# A nanobody against an archaeal DUF3860 protein

The target was a DUF3860 domain-containing protein from Archaea.

Target sequence: MGRRWNEERRRNHQQAEWIVAWLRDNGPASIRQIVTALNGAGREVKAHIIQRALLKSPFVAKAGETNLDGEIHSLWVFSAD

Starting nanobody: EVQLVESGGGLVQPGRSLTLSCAASGFTVSSYNMGWYRQAPGKQRELVAAILPDGTGFADSVKGRFTISRDNAKNSIYLQMNSLRPEDTALYYCAAFPIGRRGNYWGQGTQVTVSS

In silico complex, binder last:
Amino acid sequence: MGRRWNEERRRNHQQAEWIVAWLRDNGPASIRQIVTALNGAGREVKAHIIQRALLKSPFVAKAGETNLDGEIHSLWVFSAD
Amino acid sequence: EVQLVESGGGLVQPGRSLTLSCAASGFTVSSYNMGWYRQAPGKQRELVAAILPDGTGFADSVKGRFTISRDNAKNSIYLQMNSLRPEDTALYYCAAFPIGRRGNYWGQGTQVTVSS
């Protein structure tokens, strides 16, 4: 119980750190672009995990939304406090 | 080989408008993440507006006042700034970000000063 919860928390932290560093280096991006970048780097991460990590991080901010074929997609940026 | 050249900055009164231009060479503007950033004295550089191949986004402080656009024929992006406020005073940079590889490109910046 505690071991599995701690491992999941650590994994989520490592994923968030990677995404923050990637946004710092690569500029503003949609969730779709972040997923593509993770796959290209050999890190398979599902979109909902990415969204959760972005919502929790103080180093990124939602900068806007796009409407693609009637669907709303969020846009994220690195934001140094 | 990549170059970004900003223009359109100046001194304007509050409530007025300006259009900033960024002419790109060495890449196709529709293929990169691009944006306008600004840095005021004593502040960190911040995103103002972003334009991606498939969308746009804006900082909360400029939503509803600024728009961003792309002209593929001129290989340029634009920032339309309306209802300018003294708080919008900053050095404005055009930036371009290659998708899927490290590195980014910045122009030299164009000064926008909003003062009565």

Every structure and outcome here was computed from models of the interface, not measured.

## CDR3 and the target surface around Asn26

The first round, p.Phe97Ile in CDR3, left the binder's predicted hold far looser than that of the starting design. Binder Phe97 had rested against target Asn26, Gly27 and Pro28, where a helix gives way to a loop. With isoleucine, the model could not place the binder reliably. A flat ring probably covers this backbone-rich patch better than a branched side chain.

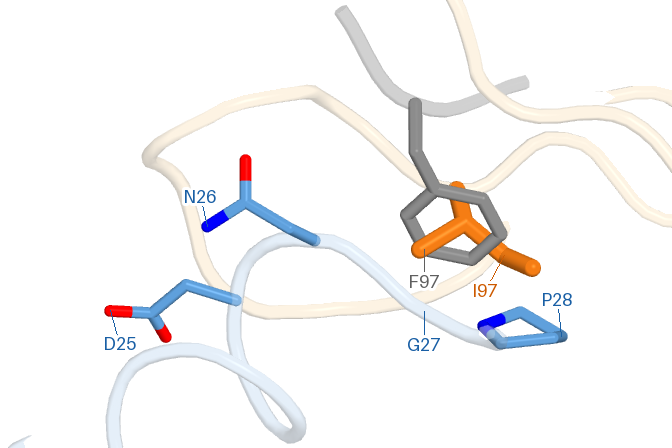
The p.Phe97Ile replacement, with the old side chain in gray, the new one in orange and target Asp25, Asn26, Gly27 and Pro28 in blue. In every panel, a dashed line is a polar contact in that particular model; the description keeps to bonds found in a majority of the models.

Introduced into the starting design, p.Ile99Gly produced a large gain in predicted binding. Binder Ile99 had only grazed target Gln33, whereas Gly99 formed a main-chain hydrogen bond with the backbone of target Asp25. The whole binder shifted: its Asn33 traded bonds to target Pro28 and Gln33 for one to the Asn26 backbone, and its framework Leu47 settled against target Pro28 and Ala63. Removing the side chain may have let CDR3 approach more closely. This variant became the parent, the design on which further replacements were made.

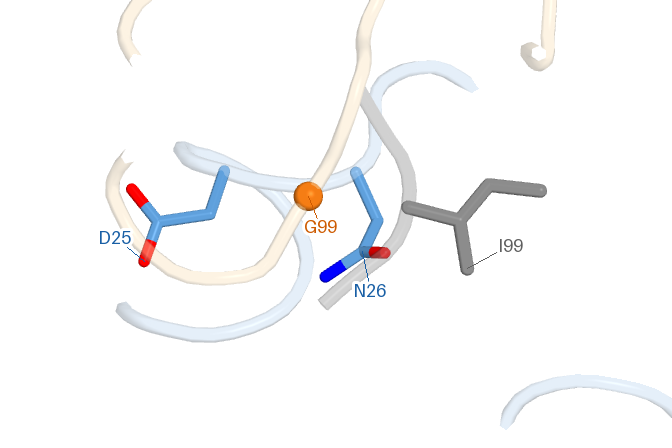
The p.Ile99Gly replacement near target Asp25 and Asn26, with the old binder laid onto the new pose.

## CDR2, target Gln33 and the neighboring strand

In the p.Gly55Ser variant, the modelled hold was stronger. Binder Gly55 had brushed target Asn67 and Leu68, and serine added a hydroxyl that hydrogen-bonded to target Gln33. The backbones of binder Thr56 and Arg101 also gained bonds to target Thr66 and Asp25, respectively, although binder Leu52 eased away from Gln33. A small polar group seemed to suit the glutamine's amide, and Ser55 was carried forward.

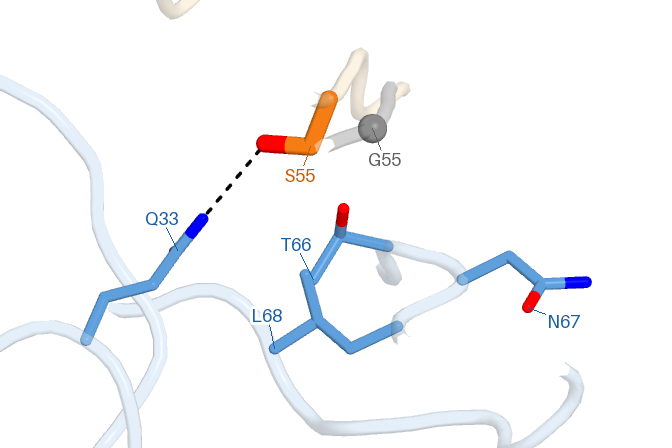
The p.Gly55Ser replacement with target Gln33, Thr66, Asn67 and Leu68.

Predicted binding by the p.Ser55Phe variant trailed far behind that of the parent. The ring lay against target Gln33, Thr66, Leu68 and Leu75, but it could not replace serine's hydrogen bond, and binder Arg101 lost its bond to target Asp25. Extra nonpolar contact was apparently a poor exchange for those polar links.

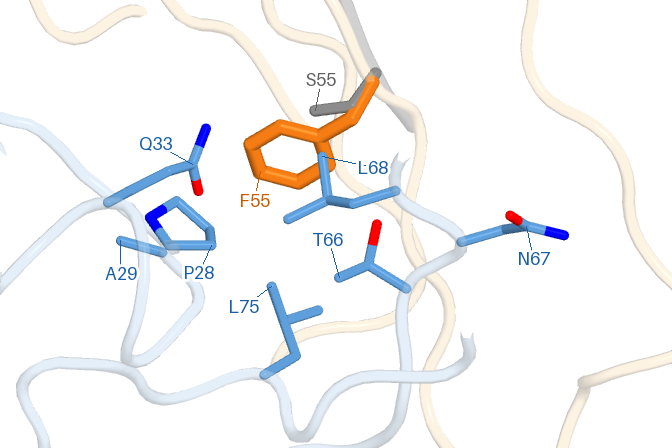
The p.Ser55Phe replacement among target residues including Gln33, Thr66, Leu68 and Leu75.

The p.Phe58Leu replacement loosened the computed hold. Either residue at this CDR2 position paired its backbone with that of target Glu65, on a strand. The differences lay elsewhere: despite some new contacts, binder Ser55 and Thr56 lost their bonds to target Gln33 and Thr66. The phenyl ring may have helped position the loop.

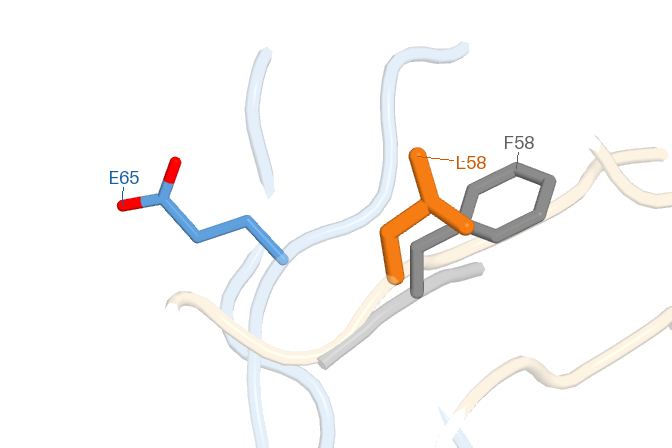
The p.Phe58Leu replacement beside target Glu65.

## CDR3 and CDR1 at the end of the target helix

Introduced into the parent, p.Gly100Tyr produced no net change in predicted binding and was not kept. Glycine and tyrosine alike only skimmed target Asp25, suggesting that this CDR3 position had room for a ring but little for it to engage.

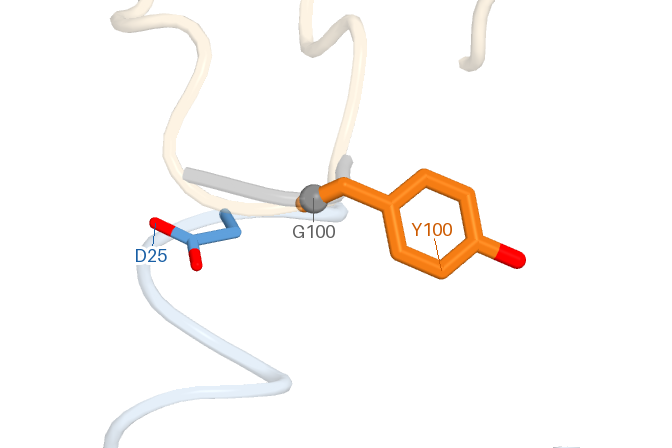
The p.Gly100Tyr replacement beside target Asp25.

In the p.Gly99Gln variant, the modelled hold was much weaker. Glutamine made only glancing contact with target Asp25 and Asn26, and the bonds from binder Gly99 and Arg101 to Asp25 both disappeared. A side chain here probably obstructed the close approach or backbone shape that glycine allowed.

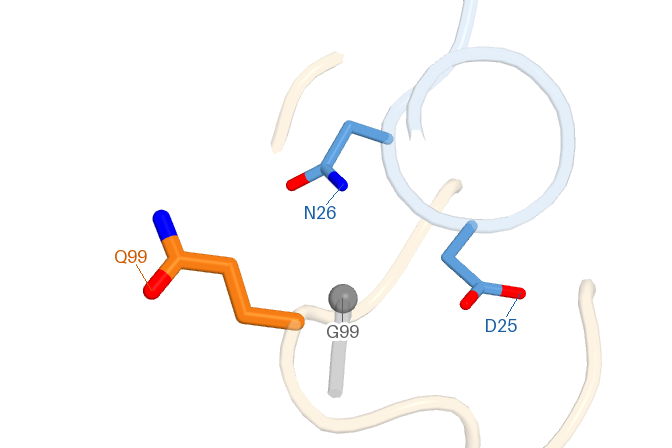
The p.Gly99Gln replacement with target Asp25 and Asn26.

Computed binding by the p.Asn33Leu variant fell short of the parent's. In CDR1, binder Asn33 had hydrogen-bonded to the backbone of target Asn26. Leucine, similar in size but nonpolar, leaned on target Pro28 instead, and binder Arg101 again lost its bond to target Asp25. The amide appeared to be worth more than the added packing.

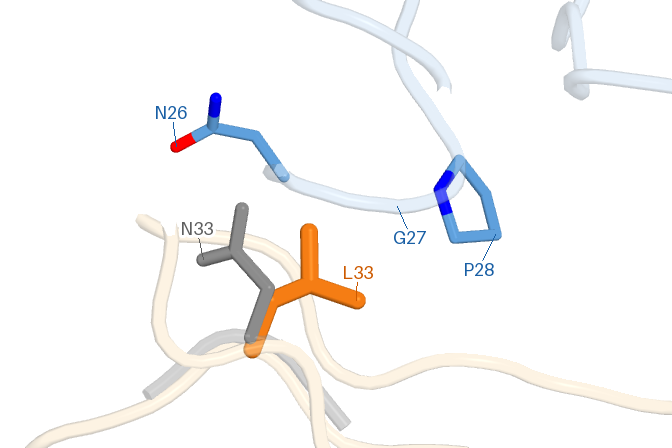
The p.Asn33Leu replacement with target Asn26, Gly27 and Pro28.

## The strand side and the helix side

Back in CDR2, p.Phe58His left the predicted hold looser. Histidine preserved the backbone pairing with target Glu65, while the distant bond from binder Arg101 to target Asp25 was lost. Neither leucine nor a smaller, more polar ring had matched phenylalanine, though the local contacts did not show why.

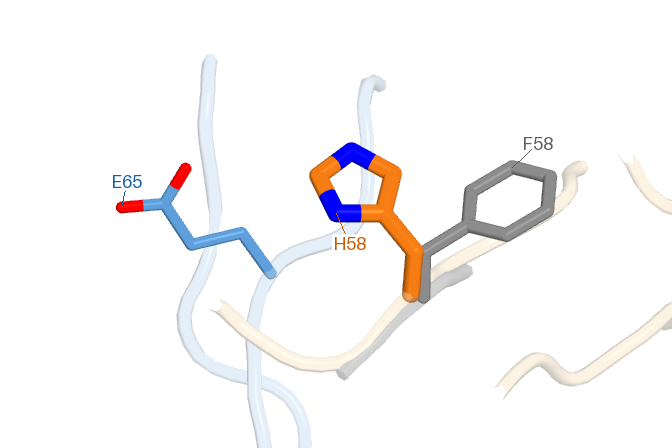
The p.Phe58His replacement beside target Glu65.

The p.Thr56Asn replacement brought no net change in computed binding, and the parent stayed. This binder position bonded to target Thr66 through its backbone, which asparagine could do equally well. Binder Leu52 gained packing against target Gln33, Thr66 and Leu75, perhaps offsetting the loss of binder Ser55's bond to Gln33.

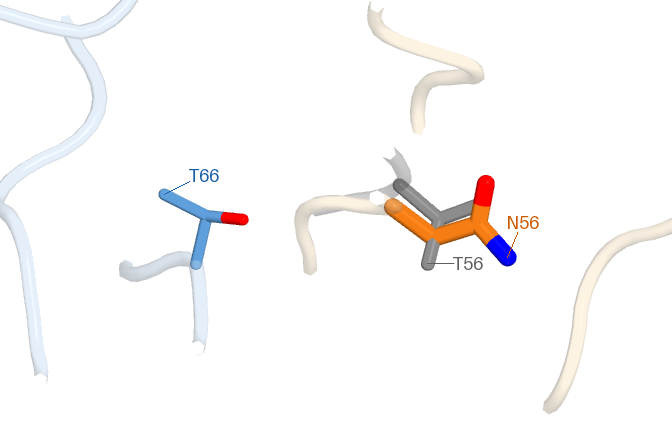
The p.Thr56Asn replacement beside target Thr66.

In the p.Gly99Val variant, the predicted hold was far weaker. Valine found no consistent contact with the target, and target Asp25 lost its bonds to binder positions 99 and 101. Isoleucine, glutamine and valine had now all fared much worse than glycine, pointing to a need for space or flexibility regardless of polarity.

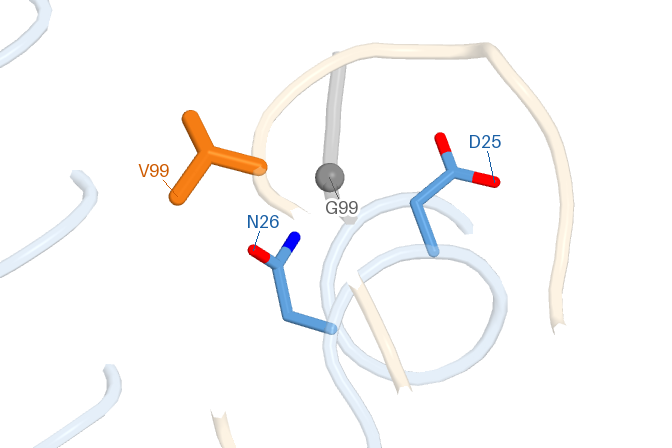
The p.Gly99Val replacement with target Asp25 and Asn26.

Modelled binding by the p.Asn104Tyr variant trailed that of the parent. Binder Asn104, late in CDR3, had hydrogen-bonded to the backbone of target Arg24, a helix residue that tyrosine hardly touched. Binder Arg101 no longer sat near the like charge of Arg24, but any relief apparently failed to make up for the short amide's bond.

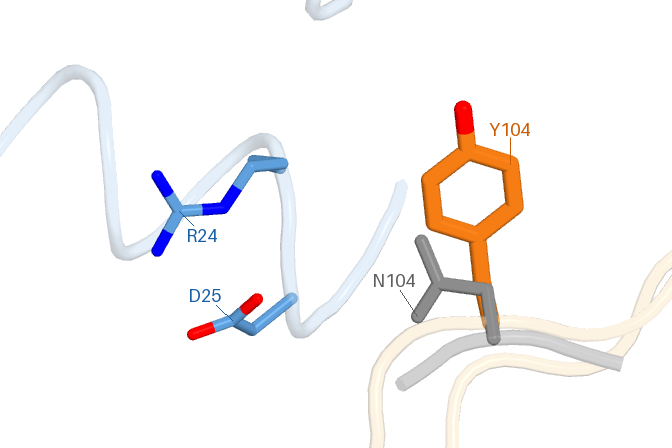
The p.Asn104Tyr replacement with target Arg24 and Asp25.

The p.Gly57Phe replacement left the computed hold far looser. Binder Gly57, in CDR2, had lightly touched target Glu65, Thr66 and Leu75, and with phenylalanine no dependable bound arrangement emerged. Both of its neighbors bonded to the target strand through their backbones, so there was probably little room for a ring between them.

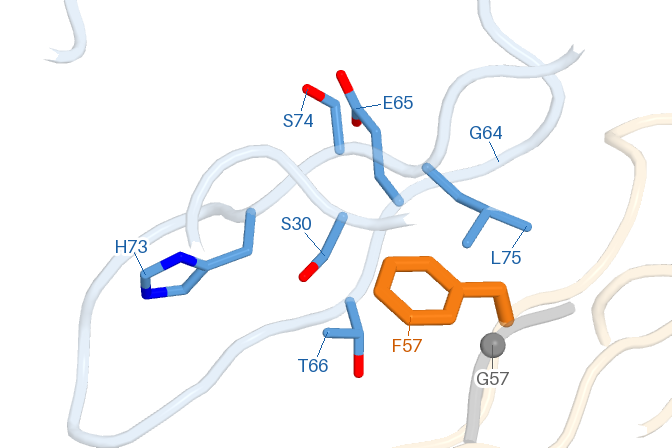
The p.Gly57Phe replacement among target residues including Glu65, Thr66 and Leu75.

Introduced into the parent, p.Ala59Ser made no real difference to predicted binding and was set aside. Both residues sat at the fringe of target Ala63 and Gly64. Unlike the serine at binder position 55, this one found no hydrogen-bond partner on the target.

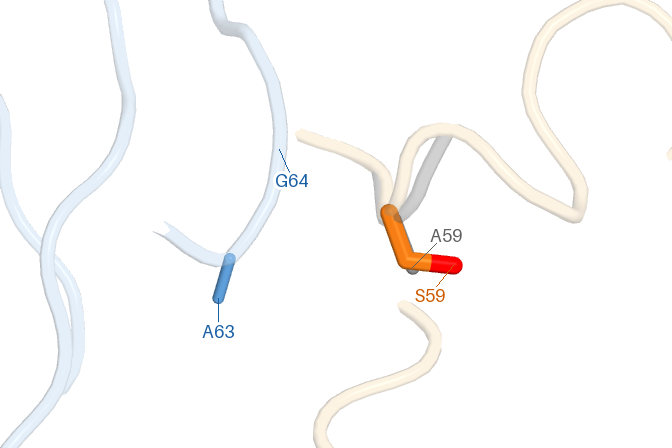
The p.Ala59Ser replacement with target Ala63 and Gly64.

In the p.Arg101Gly variant, the modelled hold was essentially unchanged. Glycine removed a positive charge close to target Arg24 and kept the backbone bond to target Asp25. That suggested the apparent repulsion had cost little, or that added loop flexibility cancelled the benefit. The parent retained Arg101.

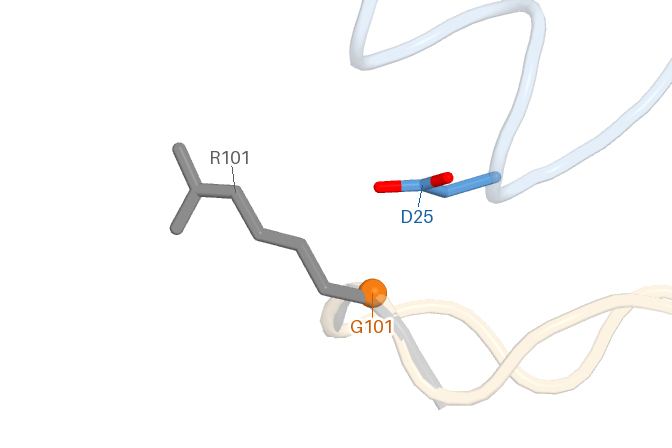
The p.Arg101Gly replacement beside target Asp25.

## CDR2 opposite target Pro28

Predicted binding by the p.Leu52Asn variant surpassed that of the parent. Binder Leu52 had scarcely reached target Pro28 and Gln33, whereas asparagine hydrogen-bonded to the Pro28 backbone. Binder Ser55 came to rest on target Leu68, and binder Thr56 and Asp60 gained backbone pairings with target Asn67 and Ala63, respectively. Two close approaches of like charges also vanished, binder Asp60 with target Glu65 and binder Arg101 with target Arg24, although Arg101 lost its bond to target Asp25. The new amide may have seated CDR2 better along the strand, and this variant became the parent.

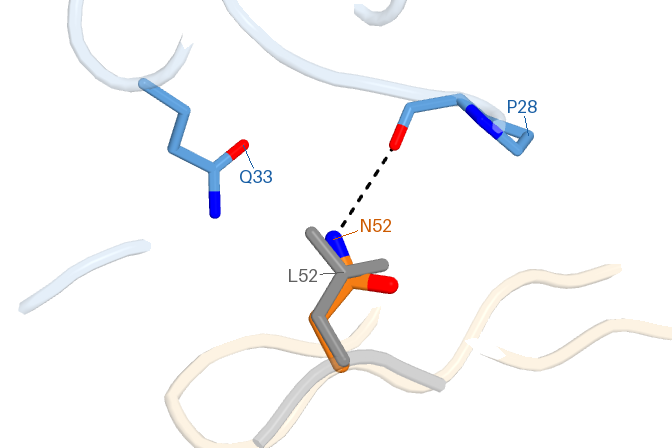
The p.Leu52Asn replacement with target Pro28 and Gln33.

The p.Gly57Leu replacement left the predicted hold much looser than the new parent's. Leucine pressed against target Pro28, Ala29, Thr66 and Leu75, and binder Asp60 and Lys63 gained bonds to the backbone of target Glu65. However, binder Asn52 and Thr56 lost their bonds to target Pro28 and Thr66, and binder Ser55 left target Leu68. As with phenylalanine, bulk here probably wedged CDR2 out of place.

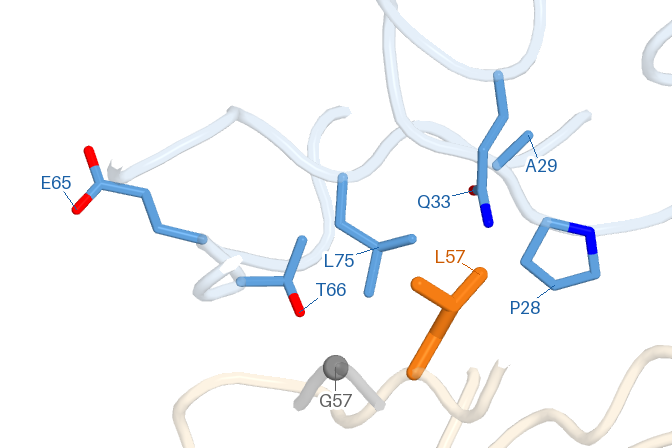
The p.Gly57Leu replacement among target residues including Pro28, Ala29, Thr66 and Leu75.

## The whole interface

The best design was p.Leu52Asn/p.Gly55Ser/p.Ile99Gly. Its interface was modelled with confidence, and its predicted binding was far better than that of the starting nanobody.

Final sequence: EVQLVESGGGLVQPGRSLTLSCAASGFTVSSYNMGWYRQAPGKQRELVAAINPDSTGFADSVKGRFTISRDNAKNSIYLQMNSLRPEDTALYYCAAFPGGRRGNYWGQGTQVTVSS

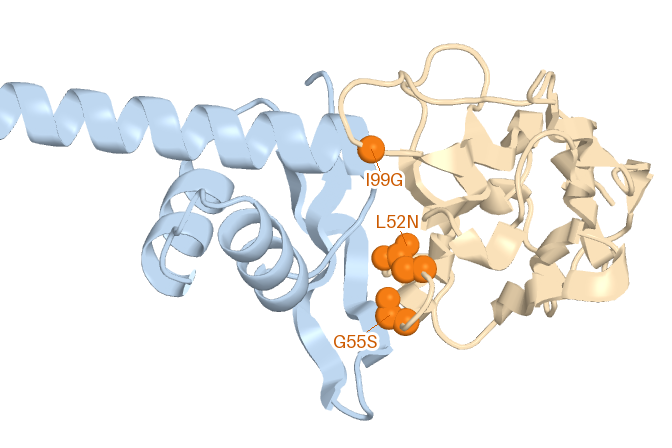
The final complex, with the target in pale blue, the binder in pale orange and the side chains that differ from the start as orange spheres.

The predictions favored a binder that lay close to the target's backbone in two places. At the helix end and loop, from target Arg24 to Pro28, they preferred glycine at binder position 99, the flat ring of Phe97, and short amides at Asn33, Asn52 and Asn104 that bonded to the target's main chain.

Along the target strand from Ala63 to Asn67, they favored backbone pairing by binder Thr56, Phe58 and Asp60, with glycine at 57 and phenylalanine rather than leucine or histidine at 58. Nearby, binder position 55 did best with a small hydroxyl for target Gln33. Binder Leu47 and Ala50 supplied nonpolar packing around target Pro28, binder Asp54 bonded to target Gln33, and binder Lys63 formed a salt bridge with target Glu65, though none of these was varied.

Binder positions 56, 59, 100 and 101 tolerated the one replacement tried at each, without gain. The predictions argued against adding side chains at 57 or 99, removing the ring at 97, and trading a small hydrogen-bonding residue for a hydrophobic one, even when it touched more of the target.